Fitting a nanobody to a mycoplasma stress response protein

A protein surface that mixes oily side chains with exposed backbone poses a chemical problem. The oily parts are best covered, but any polar group buried along with them loses its water and needs a new hydrogen-bond partner. Our site, on an Asp23/Gls24 family envelope stress response protein from an unclassified Mycoplasma, is such a mixture, spread over strands, loops and a helix. The structures and binding effects here are all computed, and only experiments could confirm them.

The target sequence: MSWINVSYHSDQVYVVQESAILDSIKLCFANNKQIKLVNRPRISIDSKRNNCYIFLDVKVKLNSNKKVNVIIKELTKSIETSVKKLINITPKNIQISLLSLY

The starting nanobody: EVQLVESGGGLVQAGGSLRLSCAASGFTVSIGVMTWYRQAPGKEREWVAAIGRRGIIYYADSVKGRFTISRDNSKNTVYLQMNSLKPEDTAVYYCNVYLQVPINYYEEYWGQGTQVTVSS

Predicted starting complex, target first:
Amino acid sequence: MSWINVSYHSDQVYVVQESAILDSIKLCFANNKQIKLVNRPRISIDSKRNNCYIFLDVKVKLNSNKKVNVIIKELTKSIETSVKKLINITPKNIQISLLSLY
Amino acid sequence: EVQLVESGGGLVQAGGSLRLSCAASGFTVSIGVMTWYRQAPGKEREWVAAIGRRGIIYYADSVKGRFTISRDNSKNTVYLQMNSLKPEDTAVYYCNVYLQVPINYYEEYWGQGTQVTVSS
Repeated sequence: MSWINVSYHSDQVYVVQESAILDSIKLCFANNKQIKLVNRPRISIDSKRNNCYIFLDVKVKLNSNKKVNVIIKELTKSIETSVKKLINITPKNIQISLLSLY
Repeated sequence: EVQLVESGGGLVQAGGSLRLSCAASGFTVSIGVMTWYRQAPGKEREWVAAIGRRGIIYYADSVKGRFTISRDNSKNTVYLQMNSLKPEDTAVYYCNVYLQVPINYYEEYWGQGTQVTVSS
């Protein structure tokens, strides 16, 4: 697994393992009854090791009380918030692929 | 322009079969997340069967084992094979698609519907 170097107070660097980012993302899904992962999230860490791209394959529950786009938007914001707490920067991109409705 | 056109509805006796077609234009059916819905008079619209982008299929409990959703990419069409039909299956049947547009957003499109009537 890969890692990210996180700058802290401009003169300090600490390491966030990819597994920590993955766990943070999975927790966002565990708190949501309307959307589920279809497979393991894919994380692409940039060459400078200070940010990442996140790729998610999801399914959304049929007959939800929220529209699909609202569910996706709220999830994306939750993931941005959670990952930013870990790596101290907003992820470069979160791409959500809707594979099915269930 | 995205369009969905349902066909194949009609009158059938209980125990009979019908095959509905949803012909798509303006997109390739394999990239859509497609669902059959139905609505009986005075009832809320309900989902029946869904087929995802990689062929992932789900059925509502009320039709599982009797209905089969499928996709024919060469004809750009999604089908709903309905067997062992019951009067309770009487409804207007609609085809629906979600298509990705940029930046995590999905456009939803509906067909006009096709009437299925099951007599006892």

Numbering runs sequentially along each chain, without an antibody numbering scheme. Each variant is built on the current lead, initially the starting nanobody, and compared with it.

We begin with Asn104Thr in the binder's CDR3 loop, where asparagine hydrogen-bonds to the backbone of target Ile94 and Ile96. Predicted affinity is much lower. Threonine only grazes that strand, probably because it is too short to reach the same backbone groups.

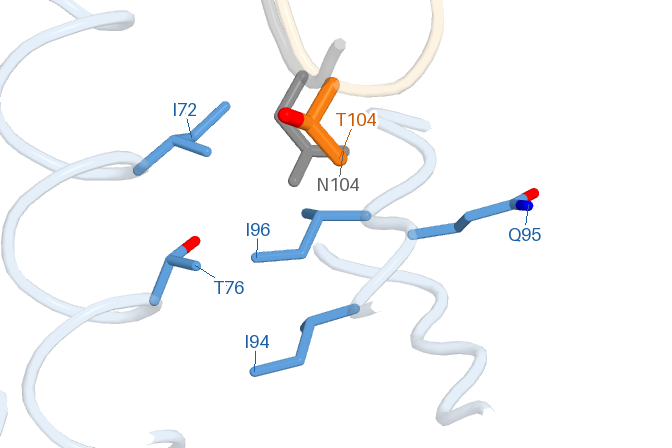
Asn104Thr beside target Ile94, Gln95 and Ile96, with the old side chain gray, the new one orange and target residues blue. Here and below, any dashes link polar atoms that lie close in one sampled model; the text goes by what most predictions agree on, which may be fewer bonds.

Ala50Phe enlarges a CDR2 residue that lightly brushes target Leu62 and Leu101. This variant has far lower predicted affinity. The ring packs against both leucines and target Ser100, but binder Trp47 loses target Asn63 and binder Tyr58 loses target Tyr102. The added bulk seems to disturb its neighbors' fit.

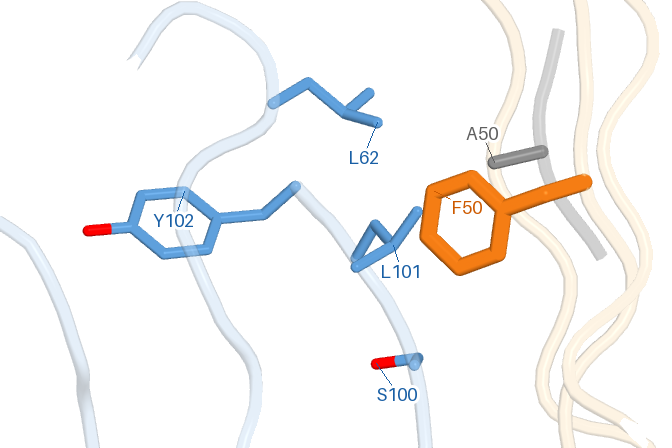
Ala50Phe with target Leu62, Ser100, Leu101 and Tyr102.

Tyr106Asn changes a CDR3 residue with several jobs. The tyrosine lies against target Ile72 and Leu98, hydrogen-bonds to the backbone of Ile96 and Leu98, and uses its own backbone to bond with target Asn69. Predicted affinity falls sharply. The variant cannot be placed reliably on the target, so its contacts are unknown, but a small amide is unlikely to replace the ring.

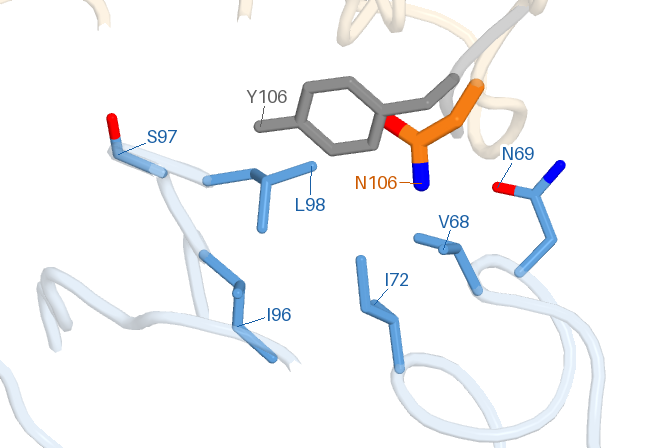
Tyr106Asn laid onto the earlier design's pose, near target Asn69, Ile72, Ile96 and Leu98.

In CDR2, Arg53Leu replaces an arginine that hydrogen-bonds to target Ser97, rests on target Leu99 and pairs with it backbone to backbone. Predicted affinity is higher, and this becomes the current lead. Both Leu99 interactions survive, while the Ser97 bond goes, as does binder Trp47's contact with target Asn63. Leucine plausibly covers this oily spot without the cost of pulling a charge partly out of water.

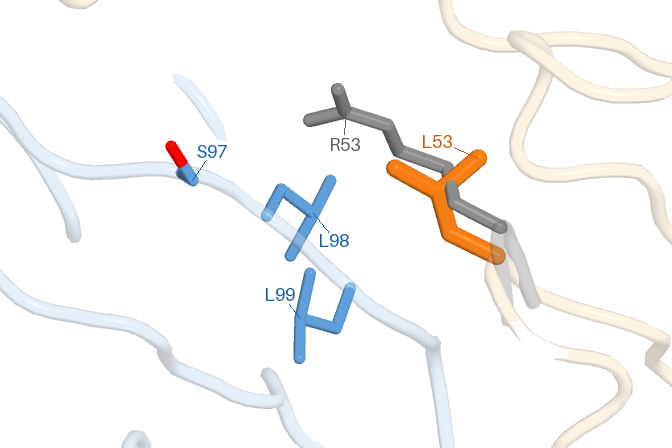
Arg53Leu beside target Ser97, Leu98 and Leu99.

Asn104Tyr puts a ring in place of the binder amide that bonds to the backbone of target Ile94 and Ile96. The result is lower predicted affinity. Tyrosine packs against target Gln95 and hydrogen-bonds to it, while binder Ile103 loses its contact there. The new interactions apparently do not repay the lost backbone bonds.

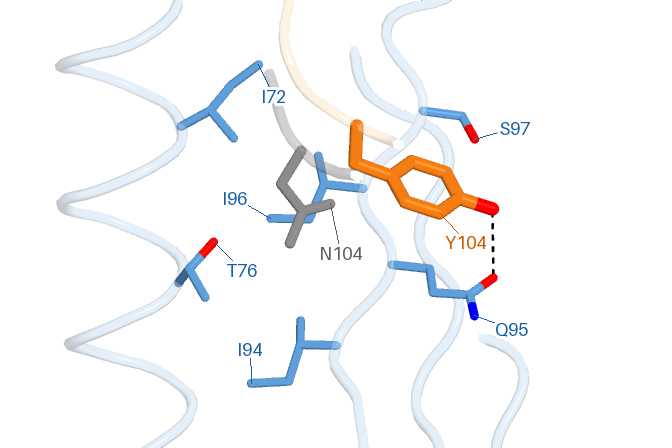
Asn104Tyr with target Ile94, Gln95 and Ile96.

Asn104Ile offers the same target backbone groups a hydrocarbon in place of the amide. Predicted affinity drops steeply. Isoleucine rests on target Ile96, and binder Gln100 picks up a bond to that residue's backbone. All three replacements lose asparagine's bonds, suggesting that its reach and its ability to both donate and accept matter here.

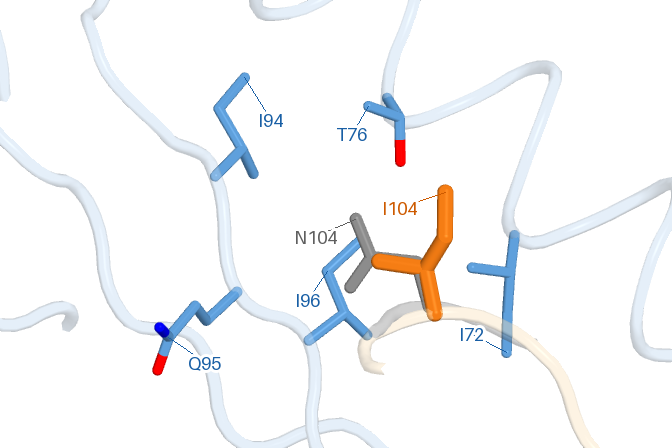
Asn104Ile with target Ile94, Gln95 and Ile96.

Tyr98Asp introduces a charge where a CDR3 ring sits against target Val68 and Leu101. Here predicted affinity is much lower. Aspartate hardly reaches either residue, and this nonpolar patch probably offers little to stabilize a carboxylate.

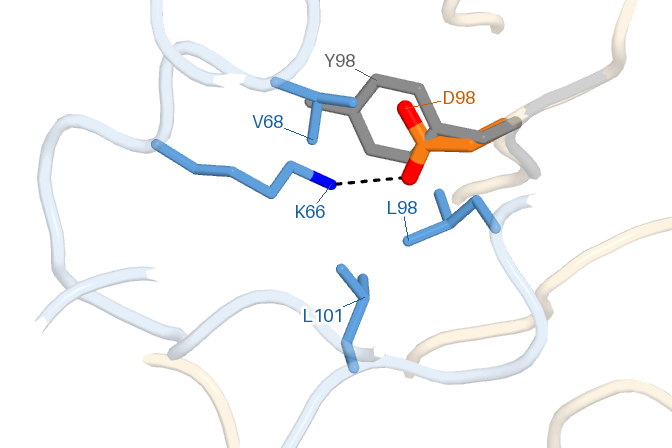
Tyr98Asp near target Val68, Leu98 and Leu101.

Tyr98Phe removes just the hydroxyl from the binder ring that covers target Val68 and Leu101. Predicted affinity is essentially unchanged, so the lead keeps tyrosine. Phenylalanine preserves both contacts, which implies that the ring does the work.

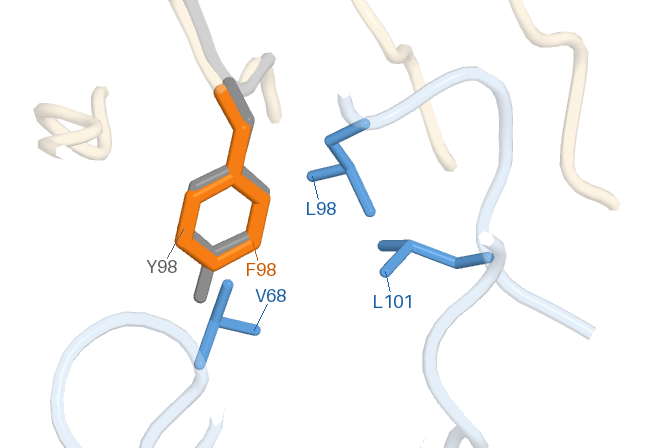
Tyr98Phe near target Val68, Leu98 and Leu101.

Tyr98Ile presents a branched aliphatic side chain to that same pair of target residues. Predicted affinity comes out lower. Isoleucine keeps Leu101 but misses Val68, which binder Tyr106 now touches. Being hydrophobic seems insufficient without a ring's span.

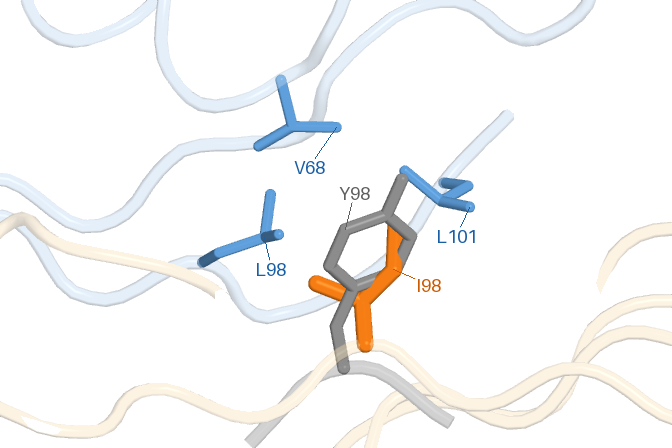
Tyr98Ile near target Val68, Leu98 and Leu101.

Ile31Thr alters a CDR1 residue with no lasting target contact. Predicted affinity stays about level, and the mutation is not kept. Threonine makes no steady contact either, as fits a position outside the interface.

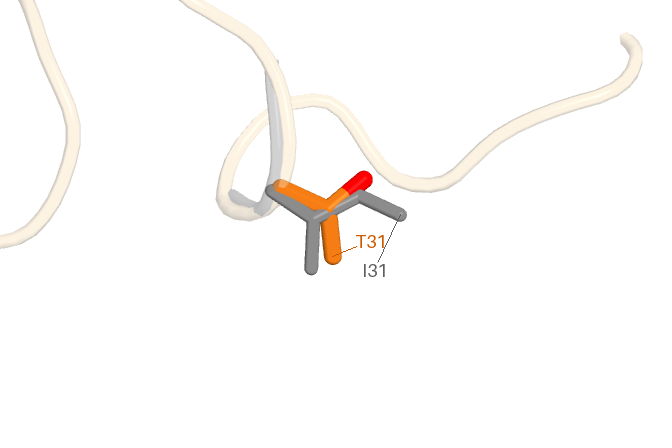
Ile31Thr, with no target residue close enough to draw.

Gly52Glu adds a side chain in CDR2, where glycine just skims target Leu99 and Ser100. Predicted affinity is far lower. Glutamate packs against Leu99, but binder Leu53 loses its packing there, binder Ile56 leaves Ser100, and binder Tyr58 loses its hydrogen bond to target Lys59. Crowding is a likely cause, although the charge or the loss of glycine's flexibility could contribute.

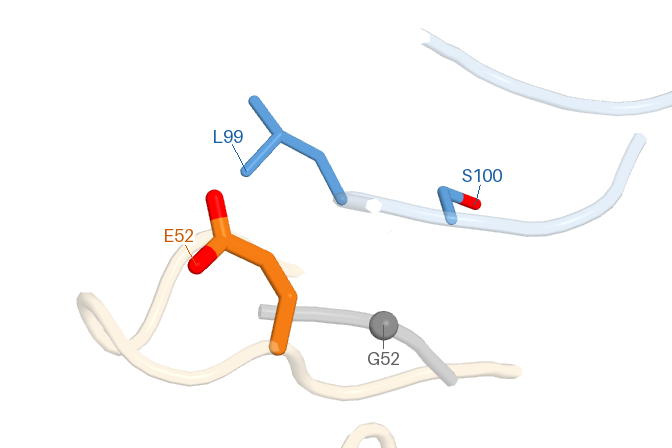
Gly52Glu beside target Leu99 and Ser100.

Pro102Arg swaps out a CDR3 proline that has no consistent contact with the target. This variant has higher predicted affinity and takes over as the current lead. Arginine has no steady partner either, and the only addition is binder Tyr58 packing against target Lys59. The contacts do not really explain the gain, though removing proline might let the loop settle differently.

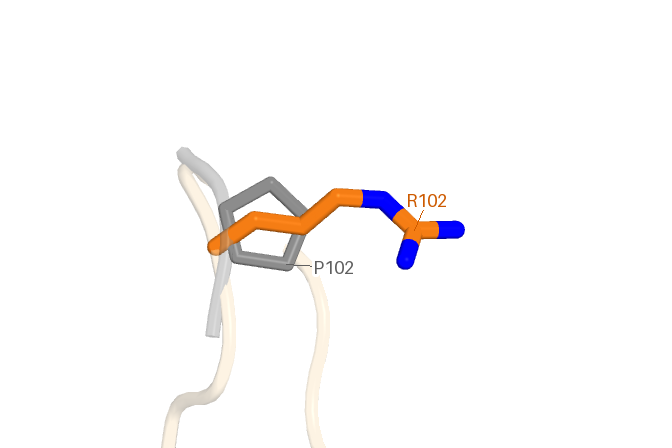
Pro102Arg, with no target residue near enough to show.

Tyr106Thr shrinks the binder tyrosine that, in this lead, covers target Ile72 and Leu98 and bonds to Asn69 and the Leu98 backbone. Predicted affinity falls a long way. Threonine keeps the backbone bond to Asn69 and adds another bond to it, while binder Gln100 bonds to the backbone of target Ile96 and Leu98. The ring's packing is gone, however, and binder Trp47 and Tyr58 also lose contacts. Extra hydrogen bonds appear to be a poor substitute.

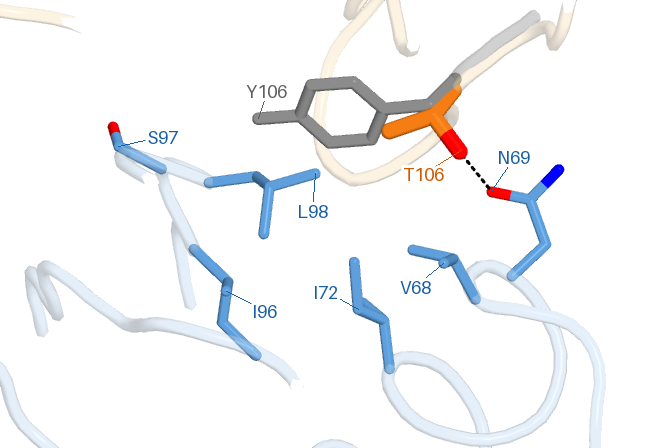
Tyr106Thr with target Asn69, Ile72, Ile96 and Leu98.

Arg54Ile replaces a CDR2 arginine that forms a salt bridge with target Asp57 and leans on target Leu99. There is little change in predicted affinity, and arginine stays. Isoleucine gives up the bridge and only brushes Leu99. Perhaps the bridge earns little more than it costs to strip water from its charges.

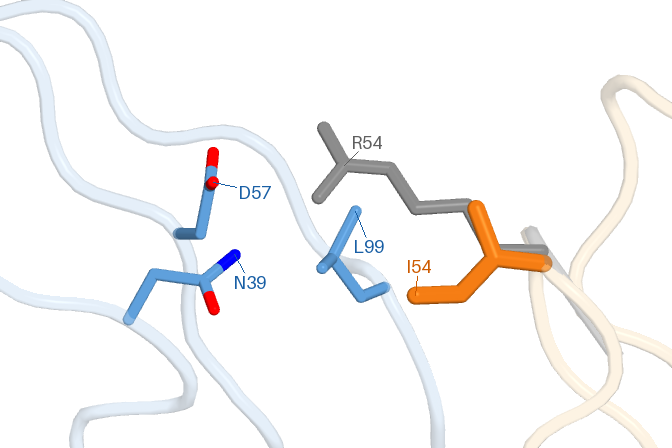
Arg54Ile near target Asn39, Asp57 and Leu99.

Leu53Ile reshapes the binder residue that packs on target Leu99 and pairs with its backbone. Predicted affinity is about the same, so leucine remains. Isoleucine maintains both interactions, although binder Ile56 and Tyr58 shed some packing. Either aliphatic shape seems to suit this spot.

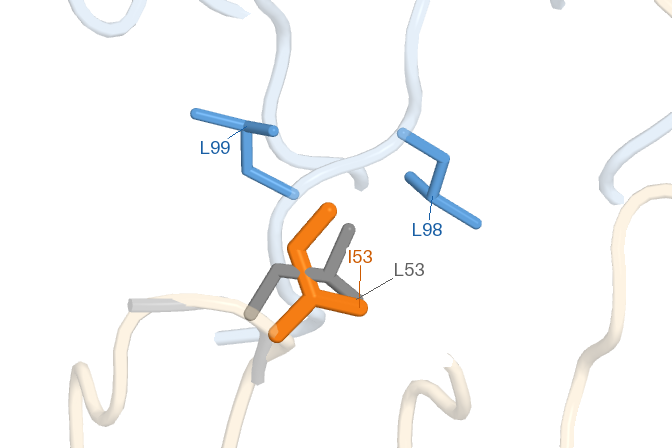
Leu53Ile beside target Leu98 and Leu99.

Tyr58Phe trims a CDR2 tyrosine that hydrogen-bonds to target Lys59 and lies against both it and target Tyr102. Predicted affinity holds steady, and the lead is unchanged. Phenylalanine retains only the Tyr102 contact, so the Lys59 interactions look dispensable.

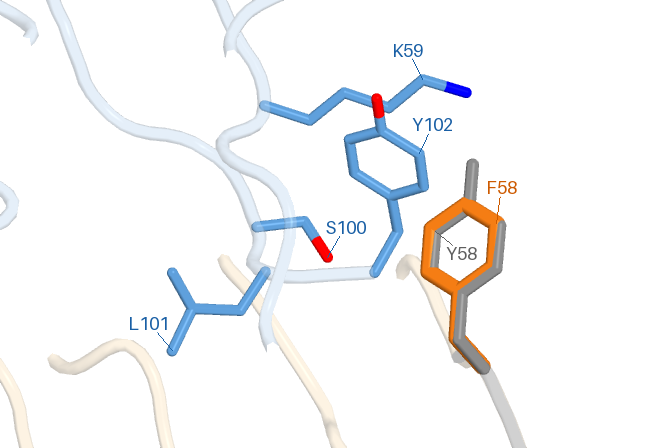
Tyr58Phe with target Lys59 and Tyr102.

Tyr106Lys puts a flexible, charged chain in place of the binder ring that covers target Ile72 and Leu98 and bonds to the Leu98 backbone. Predicted affinity is much lower. No dependable bound arrangement emerges, but lysine, like asparagine and threonine, presumably lacks the broad nonpolar face this position needs.

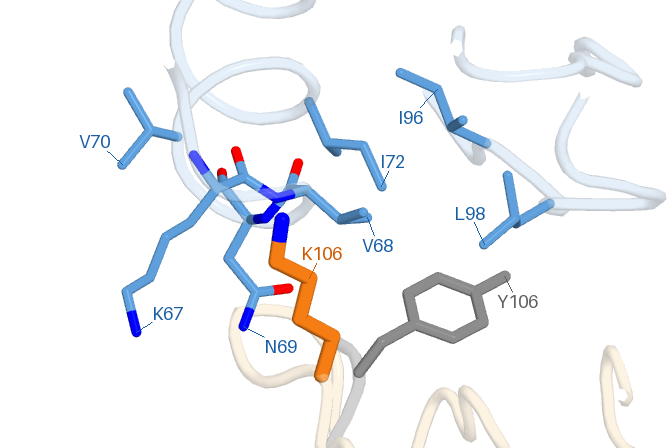
Tyr106Lys laid onto the earlier design's pose, near target Asn69, Ile72, Ile96 and Leu98.

The best design overall carries Arg53Leu and Pro102Arg. Its predicted affinity is much higher than the starting nanobody's, and its interface is modelled with confidence.

Its sequence: EVQLVESGGGLVQAGGSLRLSCAASGFTVSIGVMTWYRQAPGKEREWVAAIGLRGIIYYADSVKGRFTISRDNSKNTVYLQMNSLKPEDTAVYYCNVYLQVRINYYEEYWGQGTQVTVSS

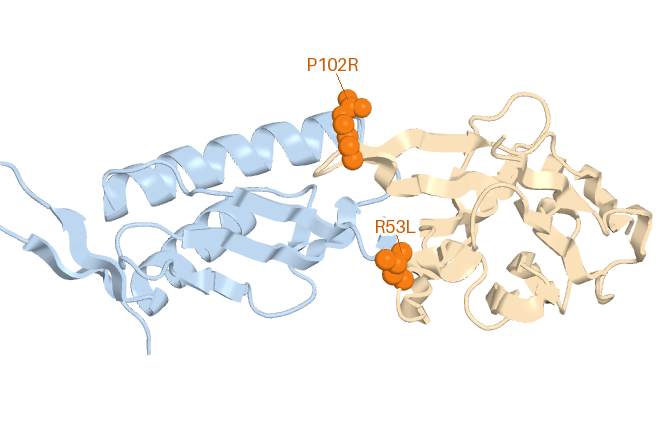
The final complex, with the target pale blue, the binder pale orange and the side chains that differ from the start as orange spheres.

For this target, the predictions favor a binder that covers the hydrophobic patches while satisfying the nearby backbone. In CDR3, that means tyrosine at 106 against target Ile72 and Leu98, asparagine at 104 for the backbone of target Ile94 and Ile96, and either tyrosine or phenylalanine at 98 across target Val68 and Leu101. Arginine is preferred to proline at binder position 102, for reasons that remain unclear.

In CDR2, they favor leucine or isoleucine at 53, packed on target Leu99 and paired with its backbone. Either ring serves at 58 beside target Tyr102, and the polar links to target Asp57, Lys59 and Ser97 appear individually optional. Binder Val33, Trp47, Ile56, Ile103 and Tyr105 also touch the target, but their preferences are untested. The changes to avoid are bulk at binder positions 50 and 52, small or charged replacements for the rings at 98 and 106, and trading Asn104's backbone hydrogen bonds for packing.